The site on this GATA-type domain-containing protein from Streptomycetaceae poses a problem of mixed chemistry. A tryptophan and a leucine offer hydrophobic surface, but a histidine, an arginine and exposed loop backbone lie around them. A binder has to cover the nonpolar parts without stripping water from polar groups and leaving them unpaired.

Target sequence: MEHELRAEYADGFSPEDADAVVKTWHVVREAGTTGMCGRELSPAAATRSADDWGKGGVPICHSCGALYLRESP

Starting minibinder, 89 residues: GLSEKQLKEILKILKSIIASEKFKKLSDEEKELVLILARTAERMPNAFNWIRKEFFEGRGVTFEKLKNMSFDDQFKLVMEVVHDFFINN

The predicted pose of the binder on its target:
Amino acid sequence: MEHELRAEYADGFSPEDADAVVKTWHVVREAGTTGMCGRELSPAAATRSADDWGKGGVPICHSCGALYLRESP
Amino acid sequence: GLSEKQLKEILKILKSIIASEKFKKLSDEEKELVLILARTAERMPNAFNWIRKEFFEGRGVTFEKLKNMSFDDQFKLVMEVVHDFFINN
């Protein structure tokens, strides 16, 4: 099963904004739009590799991180 | 992030905890979570360093402080982090 990070944007931003600020990155399964924590995310939201967790100040959801590690081989 | 040497020292601490009599008395869930934490430190150093910053440094425990703690204090701290990150999250 492949995992990726999908963005939750800060208040007042949307995926379409050129300067959109990401509040939290969530872990999703495959191309899913529901974080492992249960949060619904925009299908248009930015995605990045789950391997980016811990790189360069990426703010990650604590629940998603914990659940992802429990599911990882 | 953590250097390769620092990660090896943290892994040594986690493996010492896993080999201990105190570990054997943990619940099945707690044992599994300590094993997951050790696997993360070994295989996913960036994710582990994020956990260390958020949950160890957030308690005022730097790498040097952790390295110099007694075994009993290291065990207690690791179990606090396991509960905060994996169970109470």

All structures and binding effects here are computed rather than measured, so however plausible, they remain predictions.

At the start, binder helix 3 runs along target Leu69, Arg70, Ser72 and Pro73. Helix 4 covers target Trp53 and His62, while helix 6 rests against the target helix bearing Ala66. Each variant is built on and compared with the template, meaning the best design so far. Substitutions always refer to the binder.

With L33F and R39I in place, the binder is predicted to underperform the template. Binder Phe33 lies against target Arg70 as leucine did, but Ile39 loses arginine's hydrogen bonds to the backbone of target Leu69 and Ser72. Target Arg70 also loses its salt bridge to binder Glu29 and its hydrogen bond to the binder's Phe86 backbone. The missing donor is a likely cost, though neither substitution is isolated.

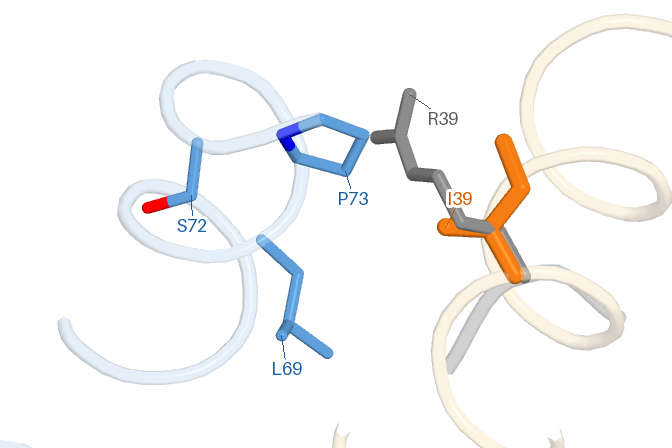
R39I beside target Leu69, Ser72 and Pro73, with the old side chain gray, the new one orange and target residues blue. The close-ups each come from a single predicted structure, whose polar contacts are dashed; a bond that most other predictions lack is treated as absent in the text.

The I36F variant shows far poorer predicted binding. In the template, binder Ile36 sits on helix 3 against target Leu69 and Arg70; with phenylalanine, the binder has no reliable placement. The ring is probably too bulky for this space.

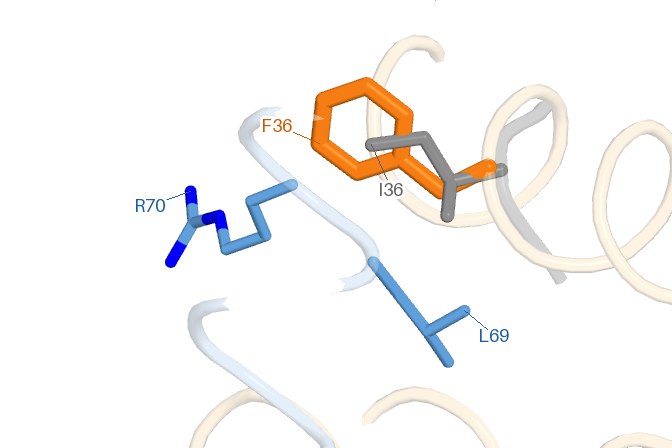
I36F with target Leu69 and Arg70.

With E54Q introduced, binding is expected to stay level with the template, which is retained. Glutamate and glutamine at this helix 4 position both only graze target His62, so the negative charge appears to contribute little.

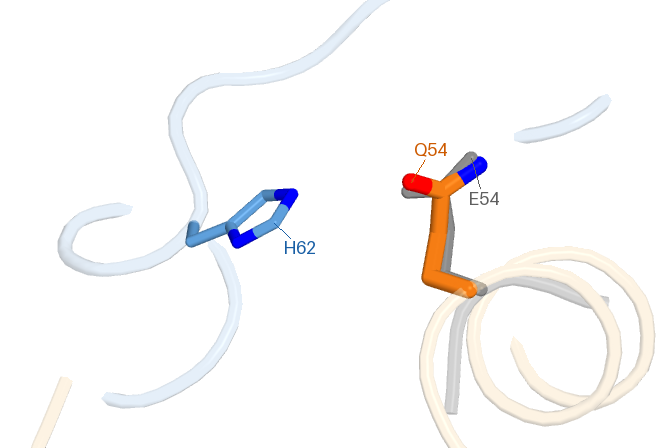
E54Q next to target His62.

Carrying E29R and I51K, the binder falls far short of the template in the prediction, and no dependable complex emerges. Binder Glu29 had paired with target Arg70, and binder Ile51 on helix 4 had rested on target Trp53. Repulsion between arginines or burial of a charged lysine could each be responsible.

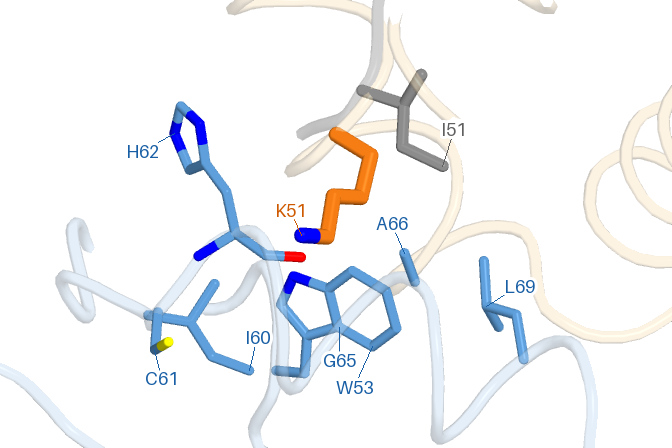
I51K overlaid on the template's pose, among target residues including Trp53, Ile60 and His62.

The R39K variant shows essentially unchanged computed binding and is not carried forward. Where binder Arg39 bonds to the backbone of target Leu69 and Ser72, lysine reaches that of Ser72 and Pro73, still leaning on the proline. Either long, positively charged donor seems to suit these carbonyls.

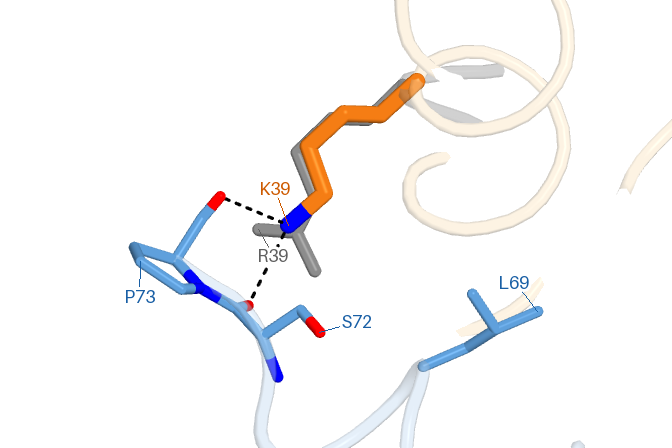
R39K alongside target Leu69, Ser72 and Pro73.

After E29V, binding is expected to remain about level, and the template stands. Binder Val29 only brushes target Arg70, which loses both the salt bridge and its hydrogen bond to the binder's Phe86 backbone. These interactions appear dispensable here, perhaps because water compensates for them.

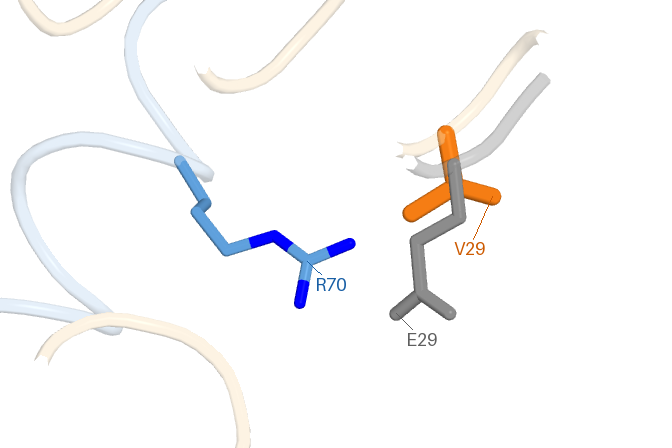
E29V near target Arg70.

With M44Y in place, the modelled binder underperforms the template. Binder Met44, in the loop between helices 3 and 4, touches target Trp53 and Leu69. Tyrosine instead meets target Ser72 and hydrogen-bonds to the Pro73 backbone. The new bond apparently does not repay leaving the hydrophobic patch.

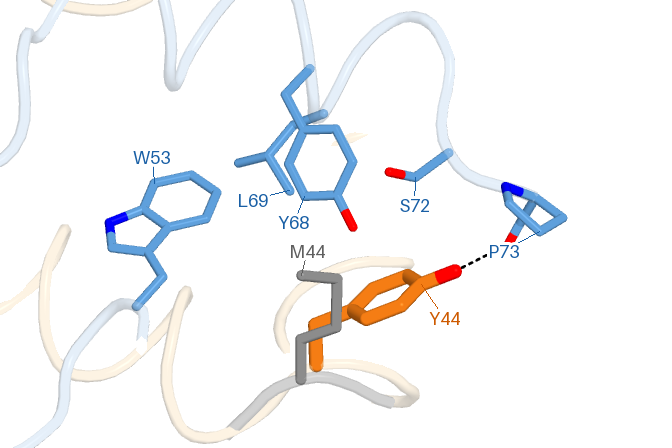
M44Y amid target Trp53, Tyr68, Leu69, Ser72 and Pro73.

The variant combining L33K, R39F and E54M shows much poorer predicted binding, with no trustworthy bound arrangement. Lysine puts a positive charge where binder Leu33 met target Arg70, and Phe39 cannot donate hydrogen bonds to the target backbone. Both are likelier causes than the change at peripheral position 54, but the effects cannot be separated.

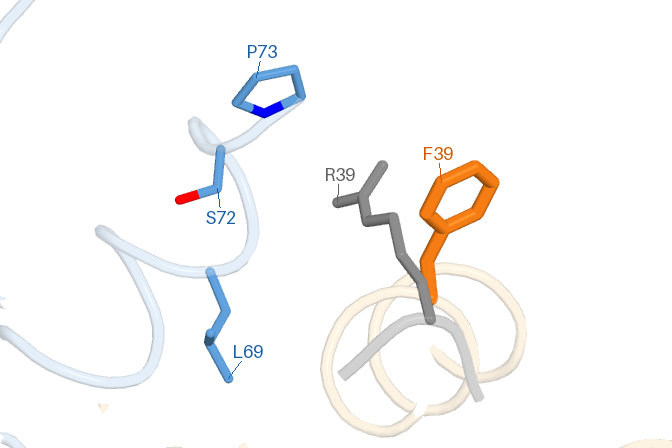
R39F superimposed on the template's pose, with target Leu69, Ser72 and Pro73.

Once E29K and R43N are made, binding is expected to decrease. Binder Lys29 gives up the salt bridge to target Arg70, Asn43 loses arginine's faint touch on target Pro73, and neither finds a steady partner. The binder's Phe86 backbone bond also goes. Since E29V tolerates similar losses, the charge reversal or R43N may explain the decline.

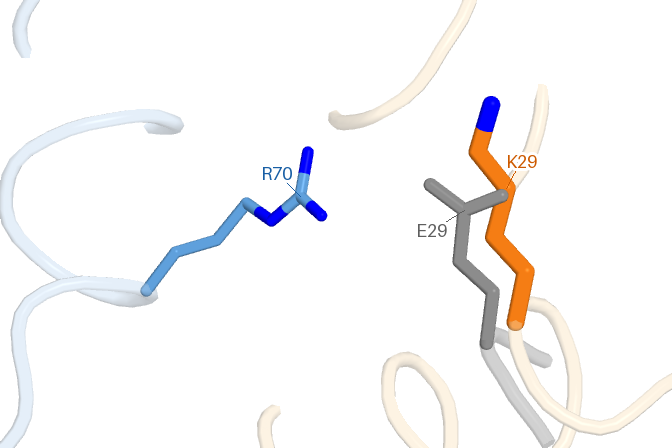
E29K with target Arg70.

With L33I and R39Q, the binder is predicted to trail the template. Binder Ile33 still meets target Arg70, but Gln39 loses the bonds to the target backbone, possibly because it is shorter than arginine and uncharged. Binder Phe85 also leaves target Trp53, and the binder's Phe86 backbone releases target Arg70. Either substitution may contribute.

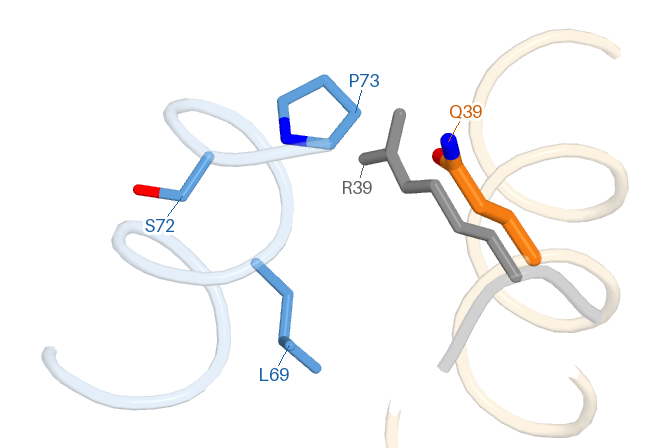
R39Q near target Leu69, Ser72 and Pro73.

The variant with E29H and L33H shows poorer computed binding. Binder His29 makes no lasting contact, while His33 stays against target Arg70. Losing the salt bridge is tolerated in E29V, so a polar ring may be a poor replacement for leucine here, although the contacts do not settle this.

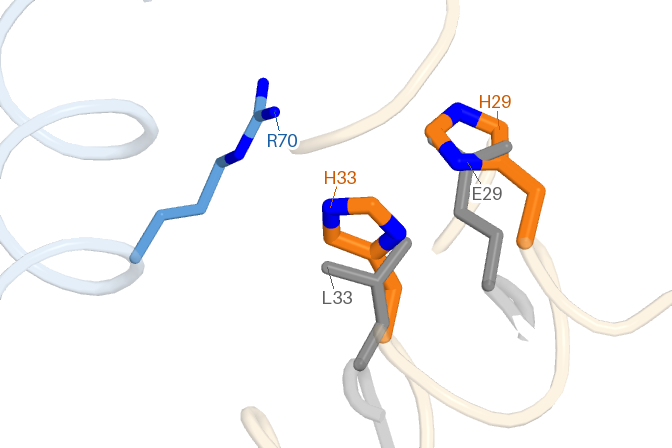
L33H and E29H around target Arg70.

Once M44K and N89Q are introduced, binding is expected to increase, and this variant becomes the template. Binder Lys44 gives up methionine's contact with target Trp53 but keeps Leu69, and both touches and hydrogen-bonds to target Tyr68. Its flexible hydrocarbon stem and polar tip may suit this edge of the patch better than tyrosine's ring. At the binder's C-terminus, Gln89 rests against target His62 and Ser63 without asparagine's hydrogen bonds. The gain belongs to the pair.

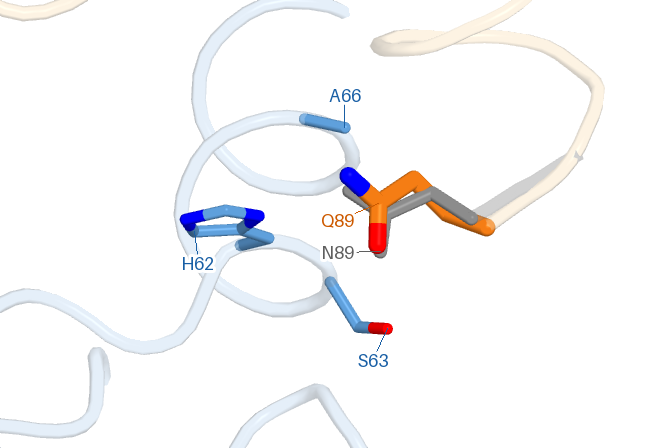
N89Q beside target His62, Ser63 and Ala66.

With I36V in place, the binder is predicted to match the new template, which keeps isoleucine. Valine preserves contact with target Leu69 and Arg70, and that arginine gains a salt bridge to binder Glu32 while losing its bond to the binder's Phe86 backbone. A smaller branched side chain seems acceptable where phenylalanine is not.

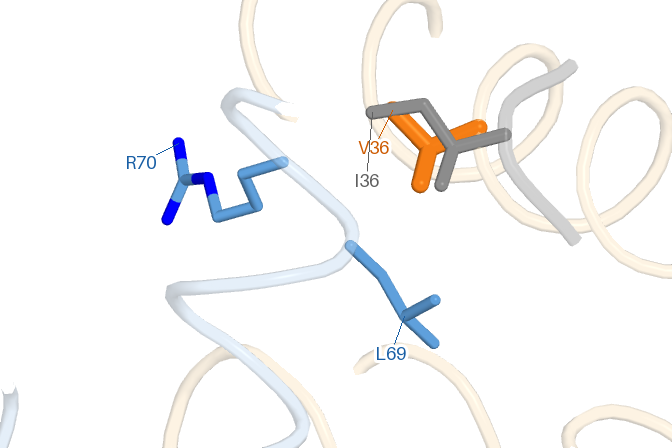
I36V against target Leu69 and Arg70.

The variant combining T40Q, A47Q and E54H shows better predicted binding and takes over as the template. Binder Gln40 keeps threonine's contact with target Leu69 and adds hydrogen bonds to the Leu69 and Ser72 backbone. On helix 4, Gln47 touches target Trp53 and bonds to its backbone, as alanine did, while also reaching target Leu69 and the Asp51 backbone. Binder His54 has no steady partner here.

In exchange, binder Ile36 and Arg39 let go of target Leu69, and binder Asn46 leaves target Gly54. Amides satisfying exposed backbone plausibly explain the gain, but no substitution is tested alone.

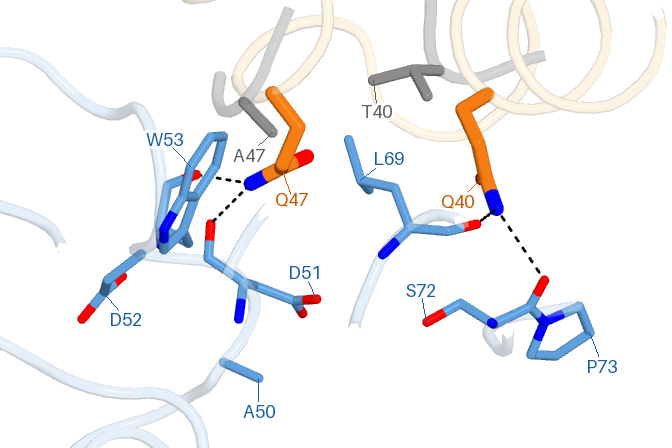
A47Q and T40Q with target residues including Asp51, Trp53, Leu69 and Ser72.

With F55Y added, binding is expected to rise, and the substitution joins the template. Binder Tyr55 on helix 4 keeps the ring contact with target His62 and adds a hydrogen bond to it, a likely source of the benefit. Meanwhile, binder Gln47 shifts from the backbone of target Asp51 to that of Ala50 and leaves Leu69, and binder Phe85 loses target Trp53.

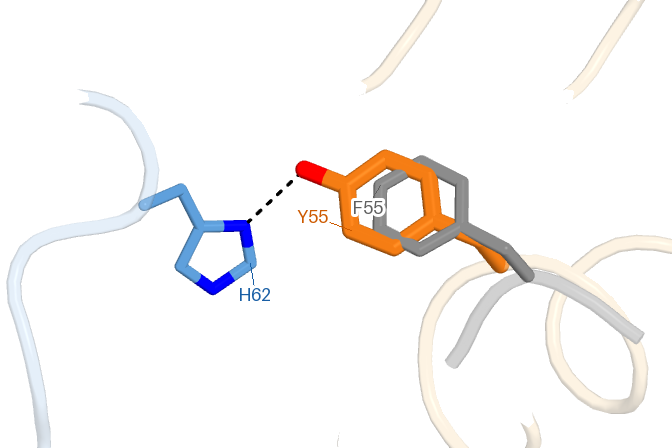
F55Y next to target His62.

Bearing L33V and F86D, the binder is predicted to underperform the template badly and cannot be placed with confidence. Binder Phe86 on helix 6 had covered target Ala66 and Arg70, with binder Leu33 also against that arginine. Both replacements reduce nonpolar cover, and aspartate is probably costly to bury, even near a positive charge.

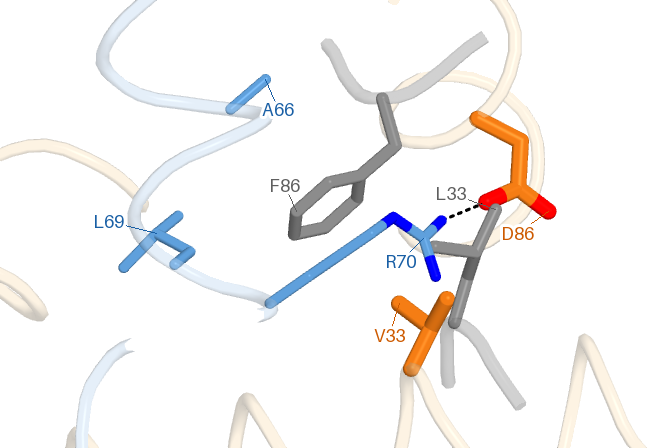
F86D and L33V with target Ala66, Leu69 and Arg70.

The variant with L33F and Q40N shows poorer modelled binding. Binder Asn40 still touches target Leu69 but no longer bonds to the backbone. Binder Phe33 stays on target Arg70, which loses binder Glu29 and Ile36. Gains elsewhere, including a salt bridge from binder Lys44 to target Asp51, do not make up the difference. Crowding by the ring or the amide's shorter reach may be responsible.

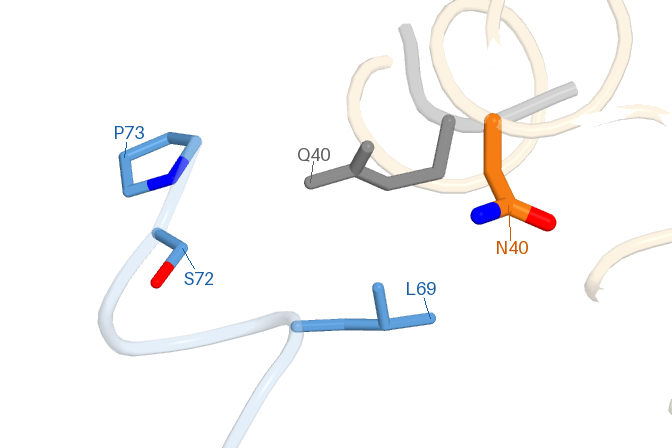
Q40N beside target Leu69, Ser72 and Pro73.

After I36V and Q40T, binding is expected to stay about level, leaving the template unchanged. Binder Thr40 loses glutamine's backbone bonds, but Val36 regains target Leu69 and binder Arg39 again bonds to that leucine's backbone. Binder Lys44 and Gln47 part from target Tyr68 and Ala50, respectively. Gln40 therefore looks replaceable, at least alongside Val36, perhaps because its neighbors compensate.

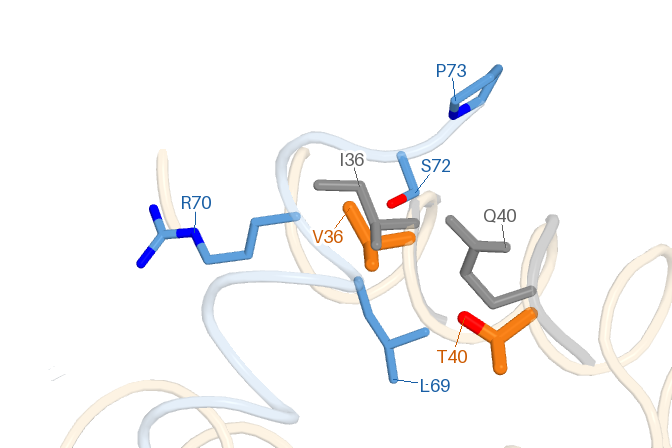
Q40T and I36V along target Leu69, Arg70, Ser72 and Pro73.

With R43M and F86L in place, the binder is predicted to fall far below the template. Binder Met43 loses arginine's contact with target Pro73. Binder Leu86 touches target Ala66 and Leu69 and bonds to Arg70 through its own backbone, but no longer lies against that arginine. Binder Ile36 also leaves target Arg70, and Gln40 loses its bonds to the target backbone. Uncovering the arginine and loosening helix 3 plausibly outweigh new contacts, such as binder Lys44 pairing with target Asp51.

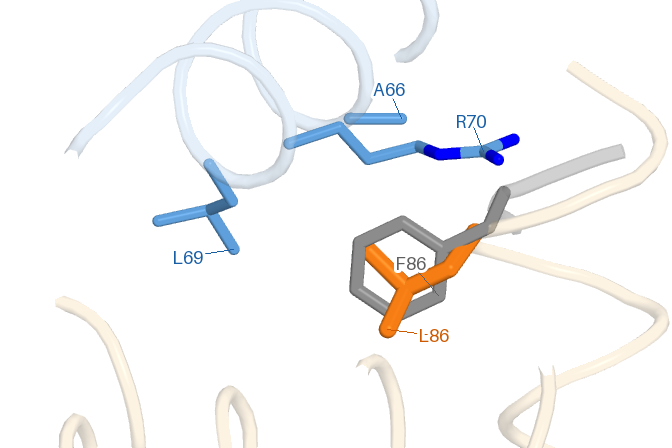
F86L near target Ala66, Leu69 and Arg70.

The best design overall is the template established by F55Y, which also carries T40Q, M44K, A47Q, E54H and N89Q. Its predicted binding is far better than that of the starting design, and its interface is confidently modelled, with binder His54 now resting against target His62.

Final sequence: GLSEKQLKEILKILKSIIASEKFKKLSDEEKELVLILARQAERKPNQFNWIRKHYFEGRGVTFEKLKNMSFDDQFKLVMEVVHDFFINQ

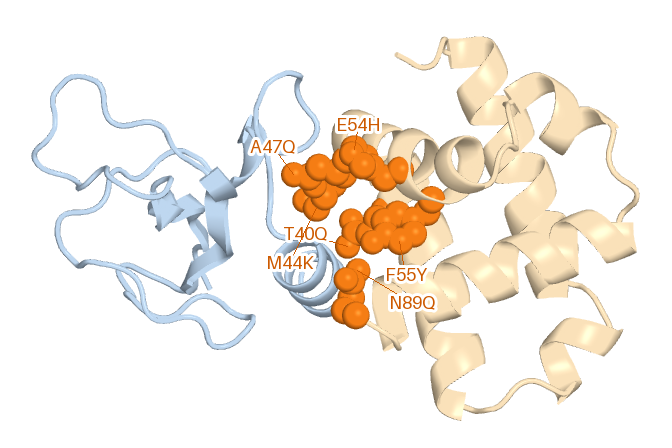
The final complex, with the target pale blue, the binder pale orange and side chains that differ from the start shown as orange spheres.

The predictions favor a binder that keeps nonpolar cover over this site and surrounds it with hydrogen bonds. Target Arg70 is best treated as a surface to enclose, using binder Leu33, a compact branched residue at 36 and aromatic Phe86; its salt bridge to binder Glu29 appears optional. Binder Trp50 spans target Trp53 and His62, and binder Phe85 covers target Ala66 and Leu69, although neither position is varied.

Around that core, the predictions favor arginine or lysine at binder position 39 for the backbone near target Ser72, and tyrosine at 55 for target His62, the only gain traced to a single substitution. Binder Gln40, Lys44, Gln47 and Gln89 supply long polar side chains that can also lie against the target, though their support comes from combined changes.

They disfavor aromatic bulk at binder positions 36 and 44. With less certainty, because the substitutions come in groups, they also argue against positive charge at 29, 33 or 51, an uncharged residue at 39, and replacing Arg43 or Phe86.